# Mutations in a minibinder against a Zooshikella anti-sigma factor antagonist

The binder covered a mostly helical surface of its target, an anti-sigma factor antagonist from Zooshikella. Leucine, isoleucine, valine and aromatic side chains made much of this surface hydrophobic, with serines and a threonine among them and a patch of lysine and arginine alongside. The binder was a 67-residue miniprotein that met it with two helices and their connecting loop.

Target sequence: MFIEGNFPSSLCITYKFNDQDVIAFKSDLDIKTVQAAHPLIERVIEEADSNVLVDMSAVNFIDSSGITALLYLYKRLIKANRTLSLIGVKEQPLHLLHLFGVNQVLTFYDSLDTCIQALSSPVNQV

Starting binder sequence: QNSDSRFDRIQLELLLEVADYATFPQLMEVAEIAEEFEEVMEEKGDNTEELMEKLLEKLKKLAKRFQ

Here is the predicted structure of the unmutated complex.
């Protein structure tokens, strides 16, 4: 059963990928989109038990509201021994997240493929 | 500058701490306050100590609402 909330599907989509919950944002991460995504964020926290990937490959702009939403999600997840990783962060979002030091708190992957390779098997055979 | 980078790191630490107990809307209010200070810092440049005091004062008011 698809869990329905007050979120526009054009704003973001969610799906399972390799037993991980993926939230893929499709527009800027600002106060409007963050508030519209709030019910979905709460459902991912409350109704799933998996680690979470946030796909930002379609996100061209983020502000402090967007960063705040990511940190809220992160703090709720780590309380449940779940992780948050970011996918495809680039350009303006990459710059702002580094300026705040979010790259010291969250793991960044270039793509879902890179993320899966890192999670599936260590490259070090020793 | 170092002061700009330090302020952004202080904002990160603040948001991480408040996110432990604040609701989503409460945390968005903290983000609004941080955005105001960032705007003032861009105008003033290297005035970080005064801005930190103003931030702490606004956060005291907000924290009363969380309790």
């Amino acid at each position: 059963m698809f869990i329905e909330g007050n979120f526009p599907s054009s704003l973001c989509i969610t799906y399972k990928f390799n037993d991980q919950d993926v939230i893929a944002f499709k527009s800027d991460l600002d106060i409007k989109t963050v508030q519209a995504a709030h019910p979905l964020i709460e459902r991912v926290i409350e109704e799933a038990d998996s680690n979470v990937l946030v796909d930002m490959s379609a996100v061209n702009f983020i502000d402090s509201s967007g960063i705040t939403a990511l940190l809220y999600l992160y703090k709720r997840l780590i309380k449940a021994n779940r992780t948050l990783s970011l996918i495809g962060v680039k350009e303006q979002p990459l710059h702002l997240l580094h300026l705040f030091g979010v790259n010291q708190v969250l793991t960044f992957y270039d793509s879902l493929d890179t993320c899966i390779q890192a999670l599936s098997s260590p490259v070090n055979q020793v | 500058q170092n002061s700009d980078s330090r302020f952004d790191r202080i904002q990160l630490e603040l948001l991480l701490e408040v996110a432990d107990y604040a609701t989503f809307p409460q945390l968005m209010e903290v983000a609004e306050i941080a955005e105001e200070f960032e705007e003032v810092m861009e105008e003033k440049g290297d005035n970080t100590e005064e801005l930190m005091e103003k931030l702490l004062e606004k956060l005291k008011k907000l924290a009363k609402r969380f309790q």

All structures and binding outcomes here were computed, and none was measured.

In the starting model, Leu12, Leu15 and Leu16 of binder helix 1 gathered around target Leu71. The end of that helix and the loop met the target's Lys75, Arg76 and Lys79. From binder helix 2, Phe24 and Leu27 lay against target Tyr72, while Met28 reached target Ile31, Val34 and Ser65. Each design carried one binder mutation and was compared with the baseline, the best design up to that point, which at first was the starting sequence.

## Methionine in place of Ala22

The prediction was that methionine in place of Ala22 weakened binding. This loop residue hydrogen-bonded to target Arg76 through its backbone, and methionine kept that bond without adding a contact of its own. Nearby, binder Asp20 shifted its packing from target Lys75 to Lys79. The longer side chain seemed to offer nothing, though the contacts did not clearly explain the loss.

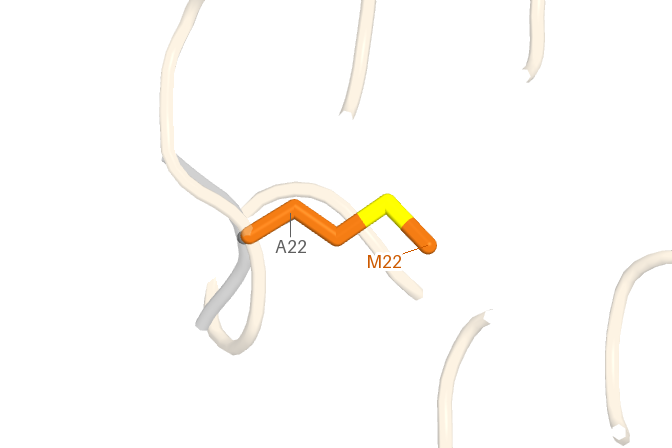
Methionine in place of binder Ala22, with the old side chain gray and the new one orange; target residues, blue in close-ups, were too distant to draw here. Each close-up shows one of several predicted models, with close polar atoms joined by dashes; a bond that most other predictions lack is treated as absent in the text.

## Valine in place of Leu15

Scoring placed valine in place of Leu15 about level with the baseline. Leucine had rested against target Leu71 from helix 1, and valine reached both Leu71 and Thr68 of the target. A shorter hydrophobic side chain apparently served as well, but with no clear gain Leu15 stayed.

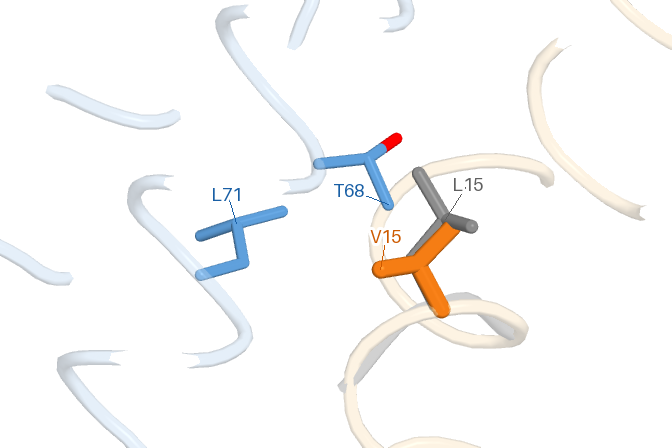
Valine in place of binder Leu15, with target Thr68 and Leu71.

## Asparagine in place of Leu27

When asparagine was introduced in place of Leu27, the predicted complex was far weaker. The helix 2 leucine had lain against target Tyr72, whereas the mutant could not be placed reliably on the target. A short polar amide was probably a poor substitute for hydrocarbon beside that aromatic ring.

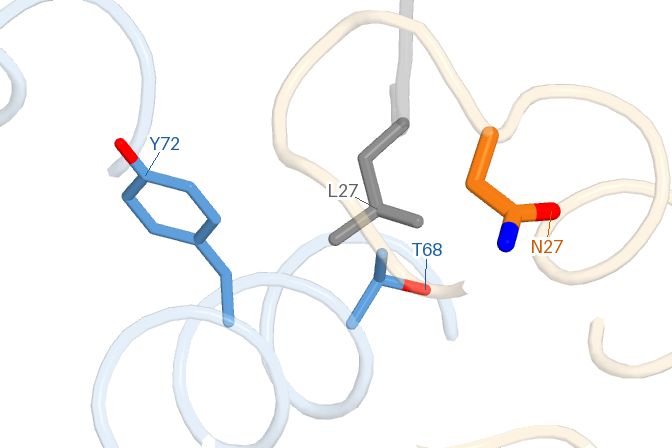
Asparagine in place of binder Leu27, with target Thr68 and Tyr72.

## Histidine in place of Phe24

Histidine in place of Phe24 was expected to weaken binding greatly. The phenyl ring, early in helix 2, had filled a pocket formed by target Val34, His38, Ile41, Ala69 and Tyr72. With histidine, no trustworthy arrangement of the complex emerged. Its ring is smaller and more polar, which suggested that aromatic character alone did not satisfy this largely hydrophobic pocket.

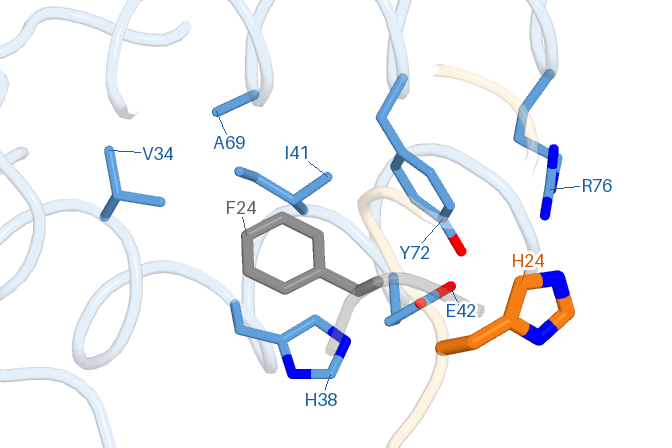
Histidine in place of binder Phe24, overlaid on the earlier design's pose, with target Val34, His38, Ile41, Glu42, Ala69, Tyr72 and Arg76.

## Lysine in place of Leu12

Scoring against the target put lysine in place of Leu12 far below the baseline. In helix 1, the leucine had nestled against target Leu71 and Gly101. The mutant's position on the target was uncertain, so its contacts could not be read. The likely cost was bringing a charge into a nonpolar patch.

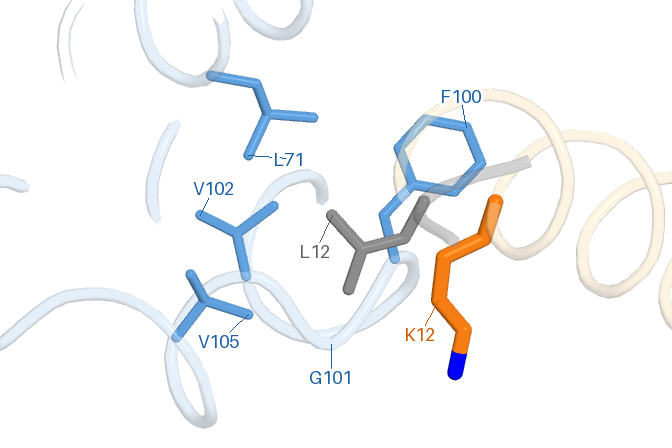
Lysine in place of binder Leu12, with target Leu71, Phe100, Gly101, Val102 and Val105.

## Tyrosine in place of Leu12

With tyrosine in place of Leu12, the modelled complex was far weaker. No dependable binding geometry replaced the leucine's fit against target Leu71 and Gly101. Since both a charged chain and a bulky, hydroxyl-bearing ring fared badly, the site appeared to prefer an aliphatic side chain of moderate size.

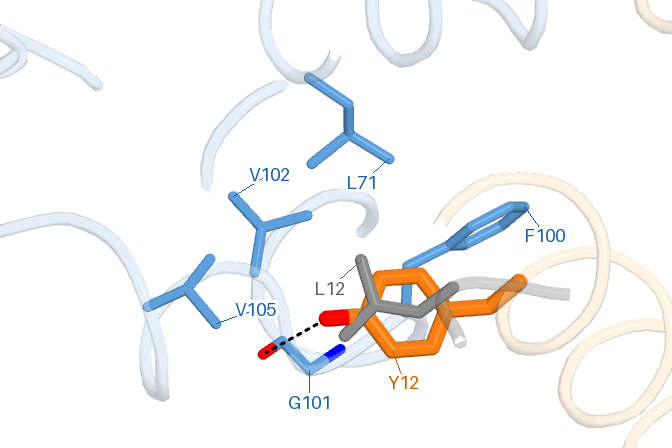
Tyrosine in place of binder Leu12, with target Leu71, Phe100, Gly101, Val102 and Val105.

## Glutamine in place of Ala22

The prediction for glutamine in place of Ala22 was a large loss of binding. Alanine had contributed a backbone hydrogen bond to target Arg76, which glutamine could in principle also make, yet the mutant had no well-defined placement. Together with the methionine result, this hinted that the loop was better off with a small residue here.

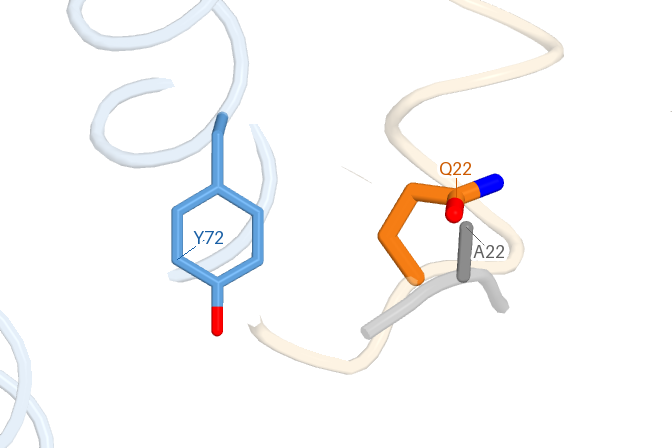
Glutamine in place of binder Ala22, with target Tyr72.

## Glycine in place of Glu35

Scoring placed glycine in place of Glu35 above the baseline. The helix 2 glutamate had only grazed target Asp63 and Ser64, whereas glycine formed a backbone hydrogen bond to Ser64. Farther along, binder Glu42 gained packing against target His95.

Removing the side chain plausibly relieved repulsion from target Asp63 and let the backbone approach the serine, enough to outweigh glycine's usual cost in a helix. Gly35 was carried forward in the new baseline.

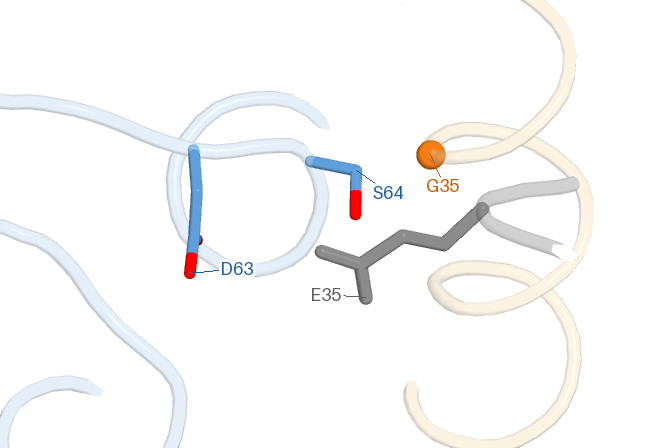
Glycine in place of binder Glu35, with target Asp63 and Ser64.

## Serine in place of Ala34

When serine was put in place of Ala34, the computed complex was weaker. Both residues touched target Phe100 from helix 2, and binder Leu12 and Leu16 even gained contact with target Val105. The contacts therefore did not explain the decline. A hydroxyl beside a phenyl ring, or serine's lower helix propensity, may have been responsible.

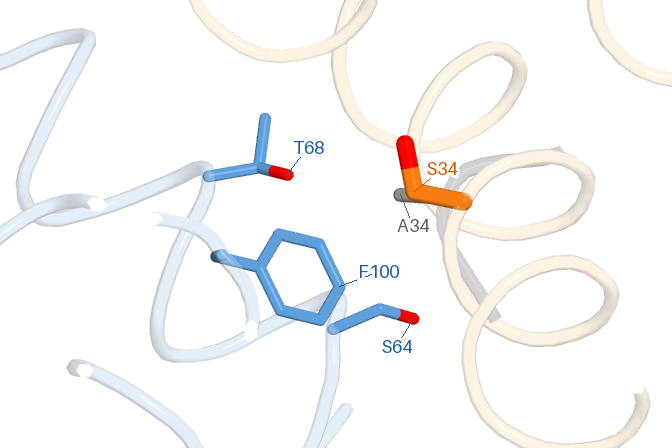
Serine in place of binder Ala34, with target Ser64, Thr68 and Phe100.

## Tyrosine in place of Thr23

Tyrosine in place of Thr23 was predicted to weaken binding sharply. The loop threonine had brushed target Tyr72 and Arg76, while tyrosine found no lasting partner. Binder Phe24 lost target Ala69, binder Met28 lost target Val34, and the bond from binder Gly35 to target Ser64 disappeared, although binder Leu27 and Val30 gained target Thr68. Threonine often caps the start of a helix, so replacing it may have unsettled the seating of helix 2.

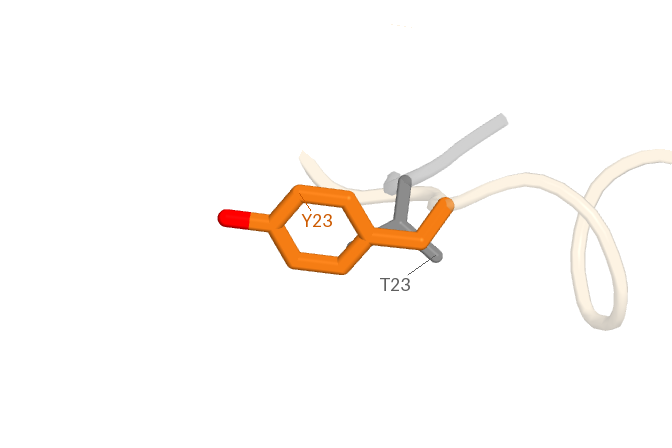
Tyrosine in place of binder Thr23, with no target residue near enough to draw.

## Valine in place of Phe24

Scoring left valine in place of Phe24 far below the baseline. The ring had spanned the target pocket from Val34 and Ile41 to Tyr72, and the valine design could not be positioned with any certainty. Valine is hydrophobic, but it was probably too short to fill that space.

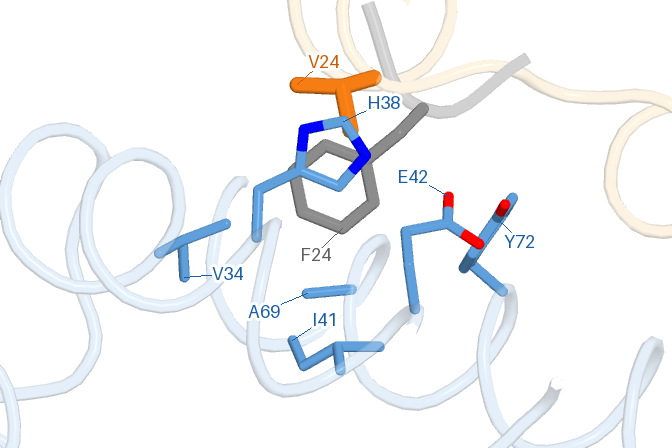
Valine in place of binder Phe24, overlaid on the earlier design's pose, with target Val34, His38, Ile41, Glu42, Ala69 and Tyr72.

## Glutamate in place of Leu16

Once glutamate stood in place of Leu16, the predicted complex was far weaker. This helix 1 leucine had leaned on target Leu71, Tyr74 and Lys75, and the mutant yielded no reliable model of the interface. Despite the nearby lysine, the site seemed to need nonpolar cover, which a carboxylate could not supply.

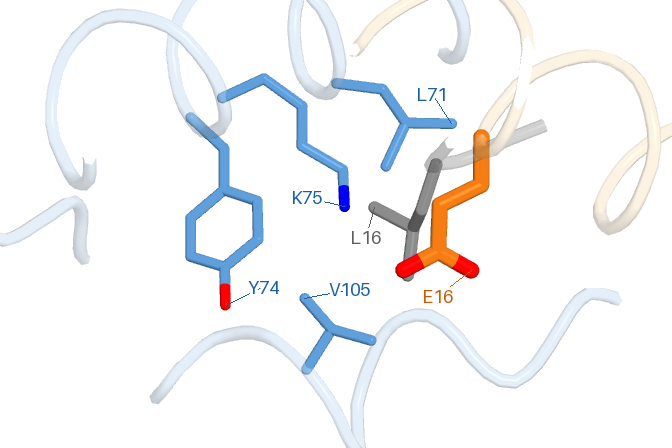
Glutamate in place of binder Leu16, with target Leu71, Tyr74, Lys75 and Val105.

## Isoleucine in place of Phe24

The prediction was that isoleucine in place of Phe24 left binding about unchanged. Isoleucine retained target His38, Ile41 and Tyr72 but gave up Val34 and Ala69. Elsewhere, binder Pro25, Met28 and Ala31 gained packing against target His38, Ser65 and Ser64, respectively. Set beside histidine and valine, this suggested that the pocket needed enough hydrophobic bulk, with or without a ring. Phe24 was retained.

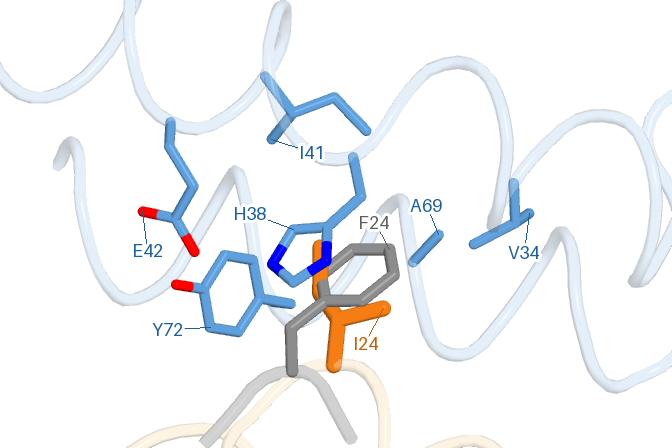
Isoleucine in place of binder Phe24, with target Val34, His38, Ile41, Glu42, Ala69 and Tyr72.

## Tryptophan in place of Ala34

Scoring against the target put tryptophan in place of Ala34 below the baseline. The indole kept alanine's contact with target Phe100 and also reached target Ser64. However, binder Leu15 lost its contact with that phenylalanine, and binder Glu42 its packing against target His95. The large ring may have crowded the interface. Given the serine result too, a small nonpolar residue seemed the best fit.

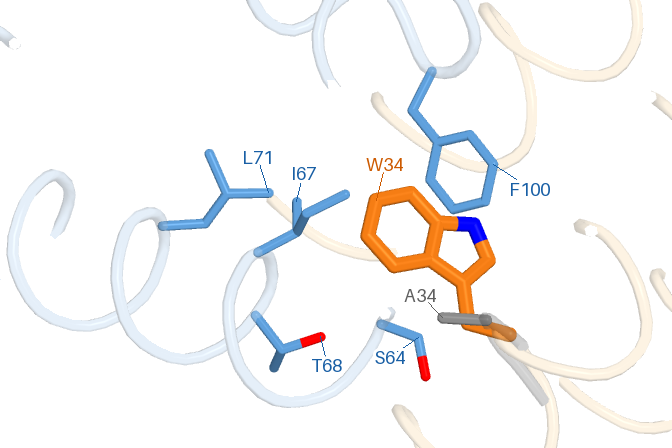
Tryptophan in place of binder Ala34, with target Ser64, Ile67, Thr68, Leu71 and Phe100.

## Glycine in place of Ala31

When glycine was introduced in place of Ala31, the modelled complex was about as tight as before. The helix 2 alanine had touched target Ser65 and made a backbone hydrogen bond to target Ser64. Glycine kept only the bond, implying that the methyl group added little. The baseline kept Ala31.

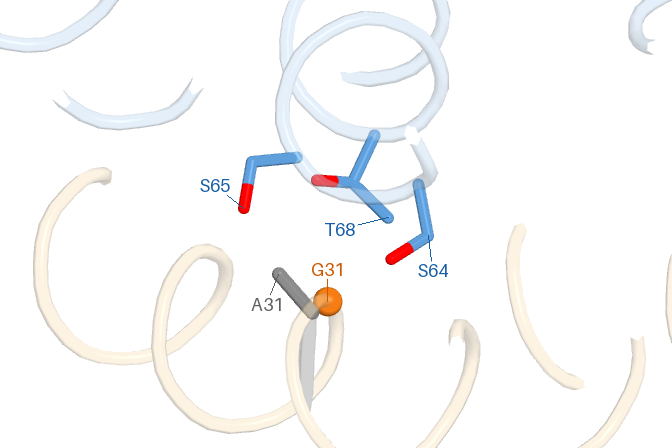
Glycine in place of binder Ala31, with target Ser64, Ser65 and Thr68.

## Serine in place of Glu42

Serine in place of Glu42 was computed to weaken binding. From helix 2, glutamate had hydrogen-bonded to target His95 and lain against both that histidine and target Leu99. Serine held no persistent contact, presumably because it was too short to bridge the gap. New packing elsewhere, including binder Leu27 against target Thr68, did not make up the difference.

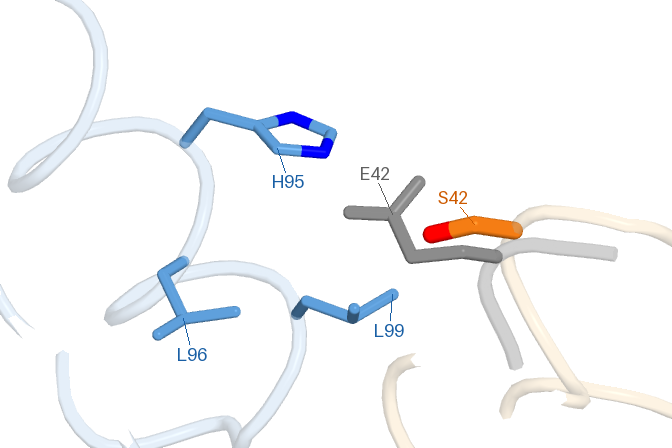
Serine in place of binder Glu42, with target His95, Leu96 and Leu99.

## Alanine in place of Asp8

Scoring placed alanine in place of Asp8 above the baseline. The helix 1 aspartate had no consistent partner, while alanine lightly touched target Leu99 and Phe100. Binder Leu27 and Met28 also gained contact with target Thr68.

Because alanine's own contact was so slight, the benefit may have come from removing a charge beside a hydrophobic patch, or from steadying the helix. Ala8 joined Gly35 in the baseline.

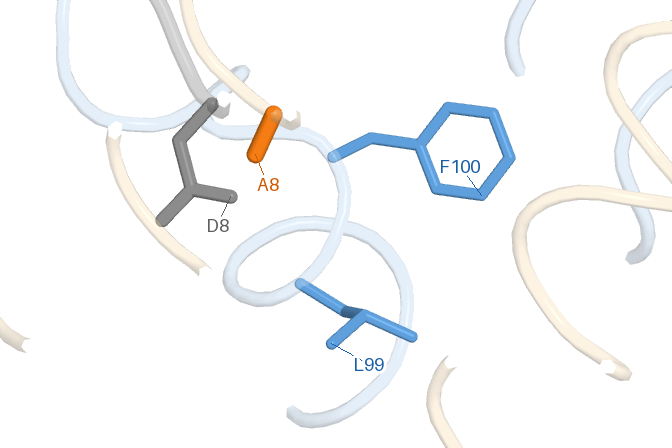
Alanine in place of binder Asp8, with target Leu99 and Phe100.

## Glutamine in place of Glu38

With glutamine in place of Glu38, the predicted strength of the complex was essentially no different. Both helix 2 residues lay against target Leu96, and glutamine added target Phe100. Meanwhile binder Phe37 lost that phenylalanine, and binder Leu12 and Leu16 lost target Leu71. The charge here appeared dispensable, but the mutation was not carried forward.

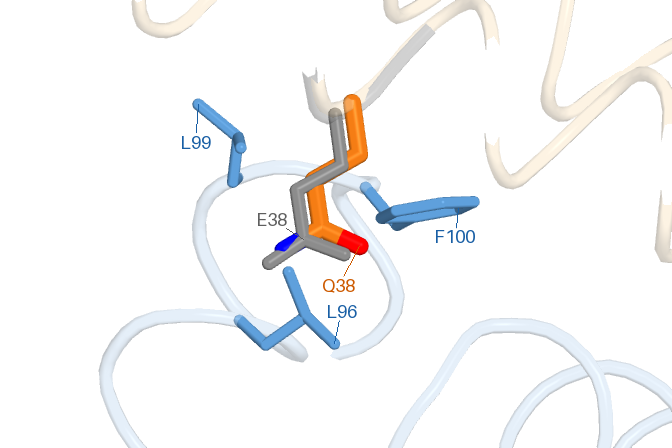
Glutamine in place of binder Glu38, with target Leu96, Leu99 and Phe100.

## Alanine in place of Asp8 with glycine in place of Glu35

The best design overall carried these two mutations. It ranked far above the starting design, and its interface was predicted with confidence.

Final binder sequence: QNSDSRFARIQLELLLEVADYATFPQLMEVAEIAGEFEEVMEEKGDNTEELMEKLLEKLKKLAKRFQ

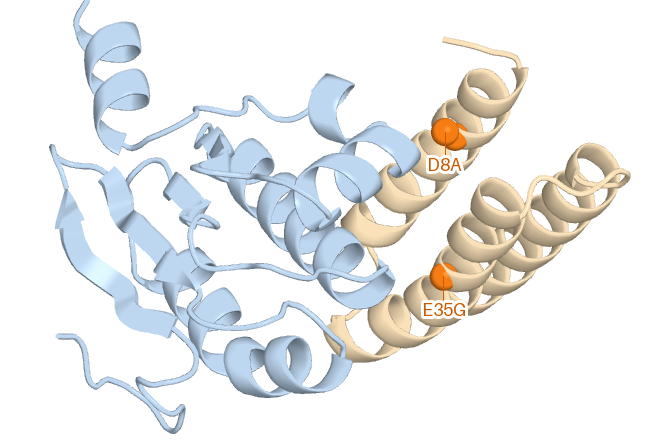
The whole final complex, with the target pale blue, the binder pale orange and the mutated positions, Ala8 and Gly35, as orange spheres.

The predictions favored a binder anchored by well-fitted hydrophobic side chains. On helix 1, Leu12 and Leu16 covered the patch around target Leu71, supported by leucine or valine at position 15. On helix 2, position 24 needed a substantial nonpolar residue, phenylalanine or isoleucine, and Leu27 covered target Tyr72. Binder Met28, Phe37 and Met41 also made hydrophobic contacts, and binder Asp20 formed a salt bridge with target Lys79, but these positions were never varied.

Near target Ser64 and Phe100, the predictions favored small binder residues: glycine at 35, alanine or glycine at 31, and alanine at 34 and 8. They also favored keeping the binder loop's Ala22 and Thr23, and the long polar reach of binder Glu42 toward target His95. They disfavored lysine or tyrosine at binder position 12, a carboxylate at 8, 16 or 35, a polar or undersized residue at 24 or 27, serine or tryptophan at 34, and bulkier side chains in the loop.